Target, a DUF1805 domain-containing protein from Bacillales: MISMSPILIDGKTFLAITVELPKTTLLAVTAEKGYIMCGALDVGLLNRKLKGRGIIAARAVGVKTIDELLSAPLESVTEEAEKIGVTKGMTGRSAMLKMFDI

Starting nanobody, numbered sequentially along the chain: DVQLVESGGGLVQAGGSLRLSCAASGFTSNTLLIYWGRQAPGKGREWVSGIFWGDGSIYYASSVKGRFTISRDNAKNTLYLQMNNLKPEDTALYYCATVIRDPDDPLNYYRYWGQGTQVTVSS

Predicted complex (target, then binder):
């Protein structure tokens, strides 16, 4: 099952995406120019081998719902995300707010 | 084989302090983080503070930053949470938890938590 819904954070709209796969749930929240995901995102690959793409992204691990993804601390962030103030330990909610104004 | 046993909870007046302990064992190279969470009556689980296993970096929820201090004693396999300047809204069941990558499925993660220790902050 795939679900997509708008969500509001401080009156700003983002897209929440849940993909229910066999034995795996994928979670993402997106803005126009960046996103956060569950632990399936390989942030290390983005920073090392895909650095030229300039991807603004981060992940939180151990999350099973969109609400958990928004509340959890980010475990890792891309280098481009750091340039806009998205840092490790920040909540997913706070990261989305920083991504809105870019 | 992950085992997490919390202790140190109790009743304390607002403005007081309490130190929680978590005896933790069974960690492997698949361990990603160890943390304190809490759950107030009728509320969902809230992340409080934790240690990322890889680089040892520490995070705090904004509601506790500056009041709570997490620490770890590797020789004793113990995680601590020093809670200062406690408020009634800190009342909750506090639990120690960990996130472990599934060794058979790199896209999957397991969450483990202990039974928790009750902290009650009176006015």

All structures and outcomes here come from computation, not from experimental measurement.

## Mutant 1: positions 57 and 107

Relative to the starting nanobody, the first working design, alanine in place of Ser57 (CDR2) plus valine in place of Leu107 (CDR3) makes a poorer predicted binder. Ser57 hydrogen-bonds to target Lys88, and Leu107 rests against target Ala40. The mutant cannot be placed reliably on the target, and either the missing hydroxyl or the shorter hydrophobic side chain could be responsible.

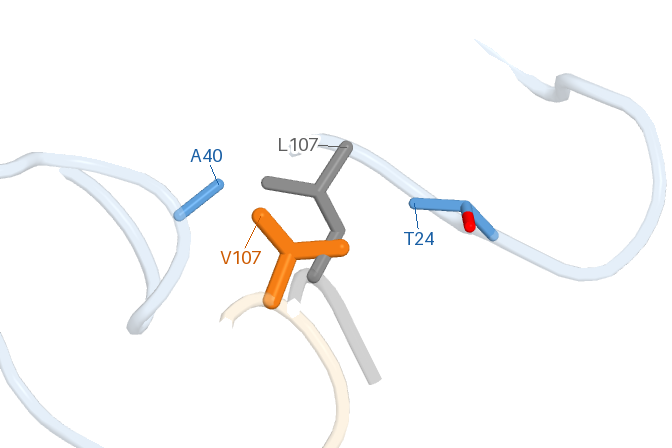
Valine in place of Leu107, with the old side chain gray, the new one orange, and target Thr24 and Ala40 blue. Throughout, dashed lines are the polar contacts of just the one model drawn; some don't hold up in repeat predictions, and the text doesn't count them.

## Mutant 2: position 107

With phenylalanine in place of Leu107, the binder is expected to hold the target much as before. The ring keeps the contact with target Ala40 and also reaches target Thr24. This site seems to accept a larger hydrophobic group without rewarding it, so leucine stays.

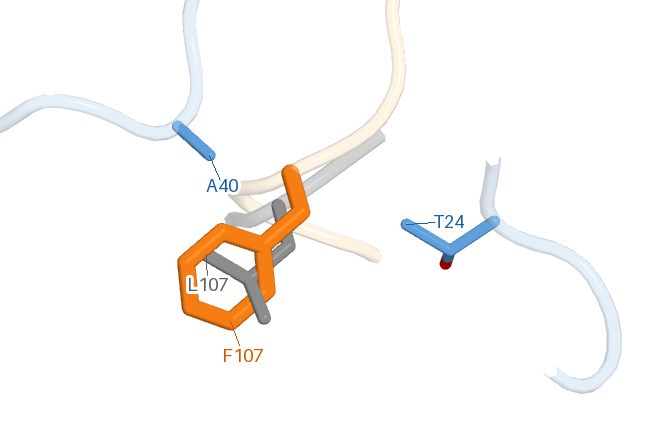
Phenylalanine in place of Leu107, beside target Thr24 and Ala40.

## Mutant 3: position 107

Once asparagine is introduced in place of Leu107, the predicted interaction weakens sharply. No dependable binding geometry emerges. Asparagine is close to leucine in size, which suggests that its polar amide is a poor partner for the methyl group of target Ala40.

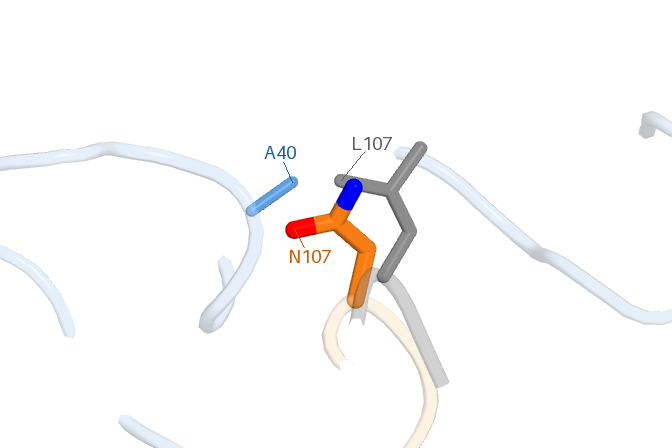
Asparagine in place of Leu107, beside target Ala40.

## Mutant 4: position 107

Modeling suggests that aspartate in place of Leu107 greatly loosens binding compared with the working design. The mutant's contacts are uncertain, but a carboxylate against target Ala40 would shed water without gaining a charge partner there. Leucine is again retained.

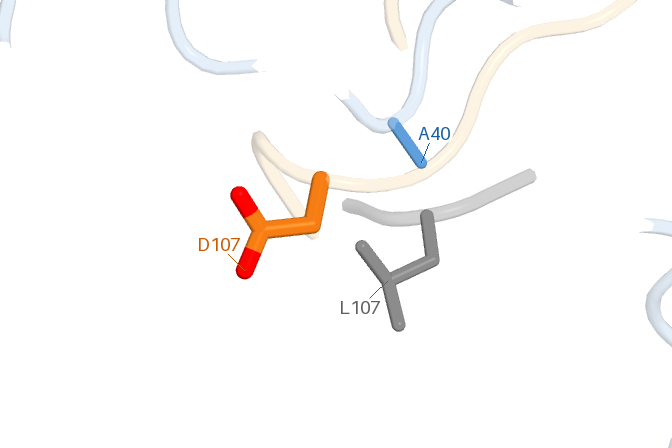
Aspartate in place of Leu107, overlaid on the earlier design's pose near target Ala40.

## Mutant 5: position 52

If tyrosine in place of Phe52 is tested, it should come out far behind the working design. This CDR2 phenylalanine lies against target Pro73, Glu75 and Lys88. Tyrosine adds only a hydroxyl, yet yields no trustworthy complex, perhaps because the site has no room for it. Phenylalanine stays.

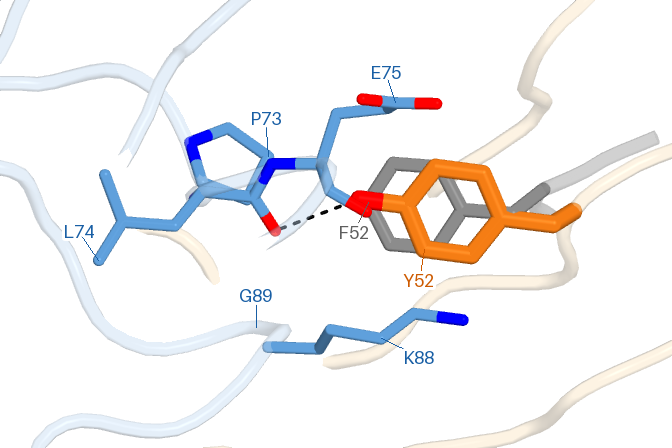
Tyrosine in place of Phe52, among target Pro73, Leu74, Glu75, Lys88 and Gly89.

## Mutant 6: position 111

The mutant with tyrosine in place of Arg111 is predicted to bind much less strongly than the working design. This CDR3 arginine lies along target Gly62 and Lys64 and forms a salt bridge with target Glu68. The mutant's placement is unresolved, but a neutral ring cannot supply an ion pair, which may explain the loss. The edit is dropped.

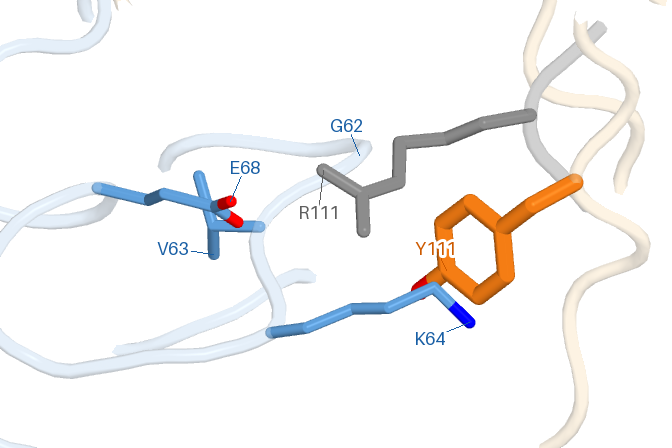
Tyrosine in place of Arg111, near target Gly62, Val63, Lys64 and Glu68.

## Mutant 7: position 108

Relative to the working design, isoleucine in place of Asn108 makes the nanobody a better predicted binder. In CDR3, asparagine only grazes target Lys23 and Lys64, and isoleucine only grazes Lys23, so direct contacts do not explain the gain. Elsewhere, binder Phe52 gains contact with target Leu74, and the backbone of binder Leu107 hydrogen-bonds to target Thr24. The loop may therefore sit more favorably. Ile108 is carried forward.

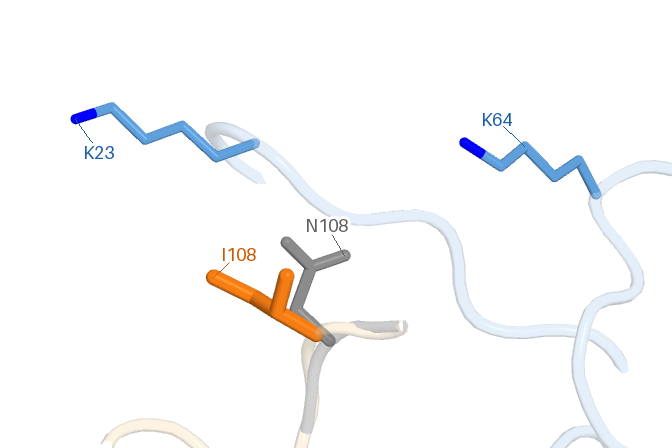
Isoleucine in place of Asn108, near target Lys23 and Lys64.

## Mutant 8: positions 57 and 111

With aspartate in place of both Ser57 and Arg111, the binder is expected to hold the target more tightly than the working design does. Ser57 by now only brushes target Lys88, whereas Asp57 forms a salt bridge with it. Asp111 gives up arginine's contacts, including its salt bridge to target Glu68 and hydrogen bond to the target Gly62 backbone, and pairs with target Lys64. Binder Arg45, in the framework, now bonds to that backbone, while binder Tyr109 loses contact with target Val61.

Matching two lysines with acids plausibly drives the gain, though this mutant cannot apportion it. Both edits are kept.

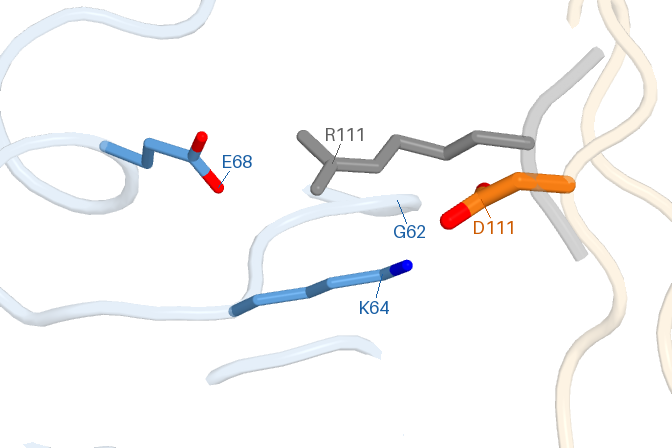
Aspartate in place of Arg111, near target Gly62, Lys64 and Glu68.

## Mutant 9: position 99

Once leucine is introduced in place of Val99, the computed interaction becomes far weaker than the working design's. This CDR3 valine fits against Val61 and Gly62 in a target loop. Leucine gives no reliable complex, possibly because its extra length crowds the loop. Valine stays.

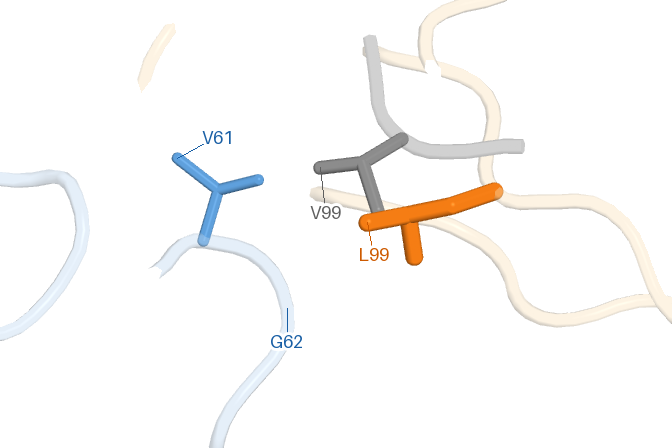
Leucine in place of Val99, beside target Val61 and Gly62.

## Mutant 10: position 111

Modeling suggests that arginine in place of Asp111 greatly loosens binding versus the working design. The reversal puts a positive charge where an acid pairs with target Lys64, and the binder's placement becomes uncertain. Because binder Asp57 is still present, Asp111 appears to matter in its own right, and it is retained.

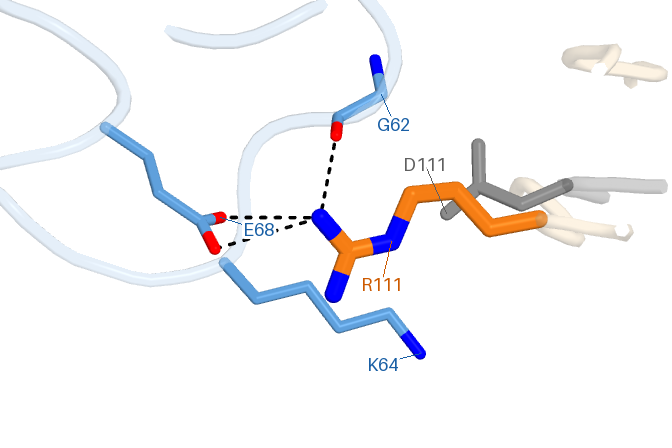
Arginine in place of Asp111, near target Gly62, Lys64 and Glu68.

## Mutant 11: position 59

If asparagine in place of Tyr59 is tested, it should fall far behind the working design. The CDR2 tyrosine covers target Pro73 and Gly89, residues that suit a flat aromatic ring. The mutant's geometry is unsettled, but a small amide probably cannot cover the same surface. Tyrosine stays.

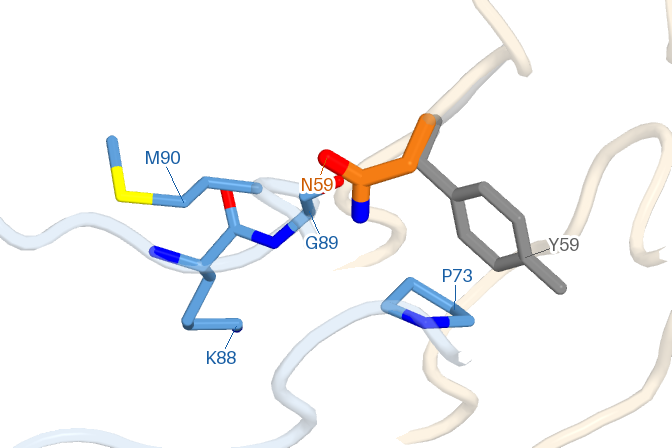
Asparagine in place of Tyr59, overlaid on the earlier design's pose near target Pro73, Lys88, Gly89 and Met90.

## Mutant 12: position 111

The mutant with threonine in place of Asp111 is predicted to bind much less strongly than the working design. It has no well-defined position on the target. Threonine is small and polar but cannot form a salt bridge with target Lys64, suggesting that aspartate's charge matters beyond its compact size. The edit is dropped.

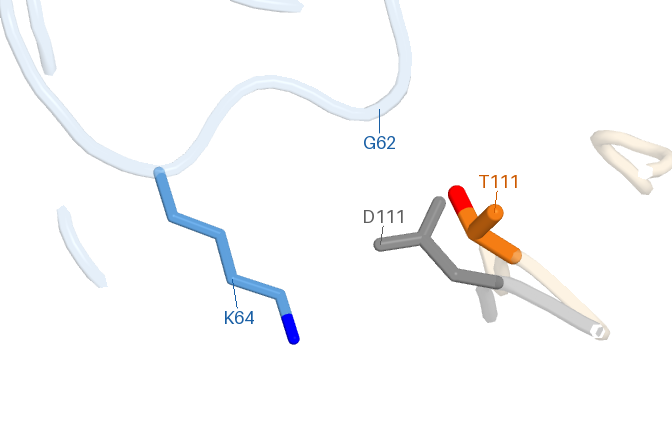
Threonine in place of Asp111, overlaid on the earlier design's pose near target Gly62 and Lys64.

## Mutant 13: position 55

Relative to the working design, lysine in place of Asp55 makes a far poorer predicted binder. This CDR2 aspartate forms a salt bridge with target Lys88. No credible complex is obtained for the mutant, and the charge reversal likely turns attraction into repulsion. Aspartate stays.

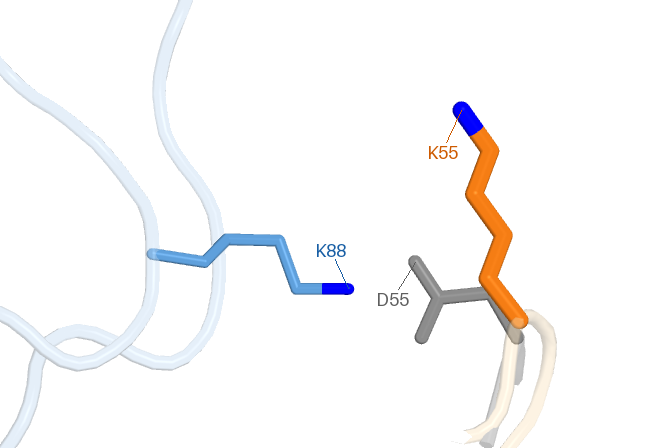
Lysine in place of Asp55, overlaid on the earlier design's pose near target Lys88.

## Mutant 14: position 109

With glutamate in place of Tyr109, the binder is expected to grip the target more firmly than the working design does. The CDR3 tyrosine touches target Gly39 and hydrogen-bonds to its backbone. Glutamate instead lies against target Val61 and hydrogen-bonds to the target Gly62 backbone, while binder Arg101 takes over the bond to target Gly39. The benefit may come from securing both target loops at once. Glu109 is carried forward.

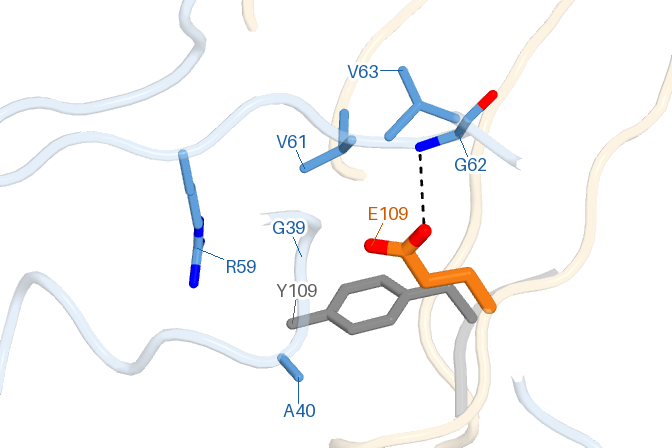
Glutamate in place of Tyr109, among target Gly39, Ala40, Arg59, Val61, Gly62 and Val63.

## Mutant 15: positions 59 and 99

Once asparagine in place of Tyr59 and tyrosine in place of Val99 enter the working design, the predicted interaction weakens severely. The first edit removes the ring over target Pro73 and Gly89, and the second adds bulk at target Val61 and Gly62. The resulting contacts cannot be assigned reliably. Asn59 is already unfavorable in mutant 11, so this pair says little about Tyr99. Neither edit is kept.

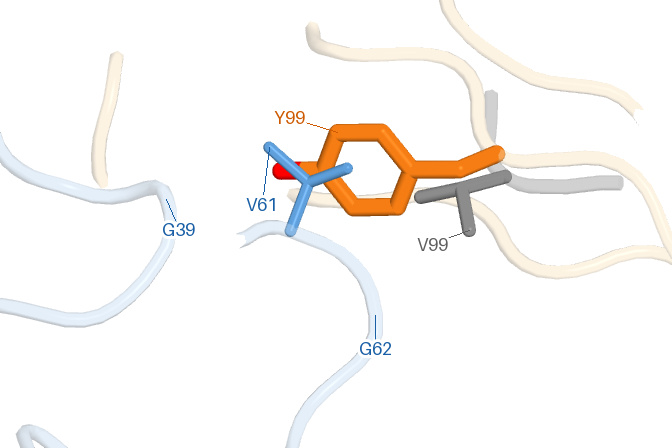
Tyrosine in place of Val99, near target Gly39, Val61 and Gly62.

## Mutant 16: position 99

The modeled complex suggests that tyrosine in place of Val99, on its own, greatly loosens binding versus the working design. Tyrosine still touches target Val61 and Gly62, but Trp47 in the binder framework loses contact with target Val63, Glu68 and Ser71. The larger residue may prop the interface open, consistent with the leucine result. Valine is retained.

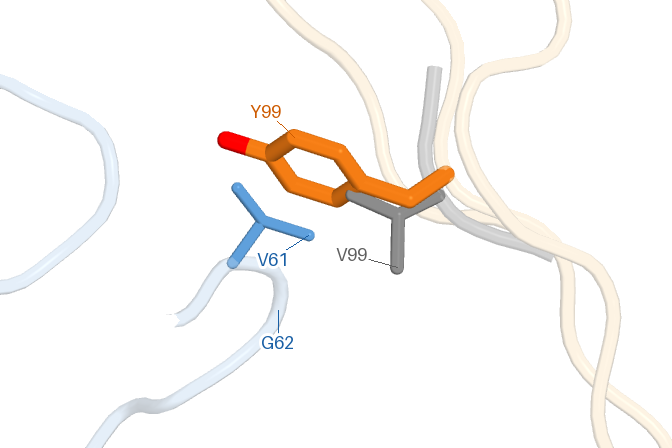
Tyrosine in place of Val99, beside target Val61 and Gly62.

## Mutant 17: positions 52 and 107

If histidine in place of Phe52 and isoleucine in place of Leu107 are tested together, they should come out far behind the working design. His52 keeps contact with target Glu75 and Lys88 but loses target Leu74 and Gly89. Ile107 still meets target Ala40 but lacks the backbone hydrogen bond to target Thr24.

Although binder Ile108 now rests on target Lys23, binder Arg45 loses its bond to target Gly62, and binder Trp47 leaves target Val63 and Glu68. These scattered losses suggest poorer seating, for which neither edit can be singled out. Both are dropped.

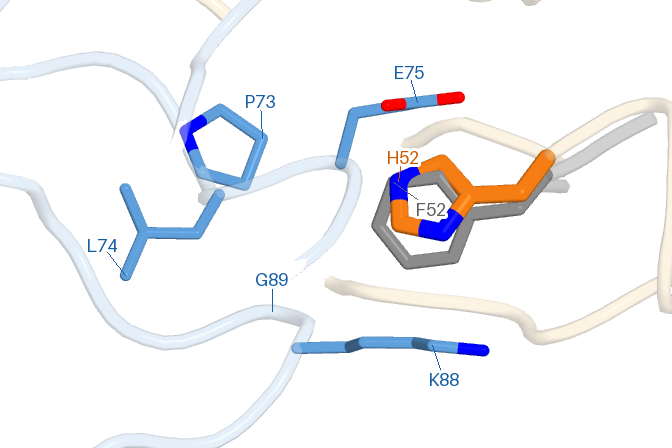
Histidine in place of Phe52, among target Pro73, Leu74, Glu75, Lys88 and Gly89.

## The final design and the target's preferences

The best design overall is mutant 14, which carries Asp57, Ile108, Glu109 and Asp111. Its complex is modeled with confidence, and it is predicted to bind far better than the starting nanobody.

Final sequence: DVQLVESGGGLVQAGGSLRLSCAASGFTSNTLLIYWGRQAPGKGREWVSGIFWGDGDIYYASSVKGRFTISRDNAKNTLYLQMNNLKPEDTALYYCATVIRDPDDPLIEYDYWGQGTQVTVSS

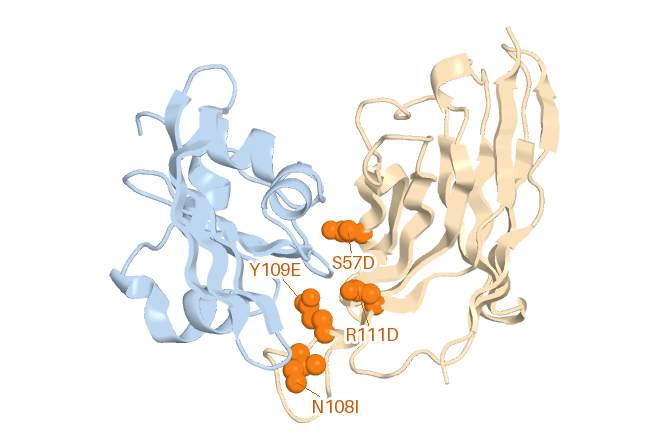
The whole final complex, with the target pale blue, the binder pale orange, and side chains that differ from the start as orange spheres.

The predictions favor acids facing two target lysines: binder Asp55 and Asp57 at Lys88, and binder Asp111 at Lys64. They also favor aromatic cover, with binder Phe52 and Tyr59 spanning target Pro73 to Glu75, Lys88 and Gly89. The binder framework takes part too, as Trp47 lies across target Val63, Glu68 and Ser71 to Pro73, and Arg45 pairs with target Glu68.

At target Val61 and Gly62, the preferred arrangement combines a compact binder Val99, hydrophobic contact from binder Leu32 and Leu33, and hydrogen bonds to the target backbone from binder Arg45 and Glu109. Target Ala40 suits leucine or phenylalanine at binder position 107, and isoleucine is favored over asparagine at 108, perhaps indirectly.

In the binder, the predictions argue against asparagine or aspartate at 107, residues larger than valine at 99, an added hydroxyl at 52, a small amide at 59, a positive charge at 55, and giving up the acid at 111.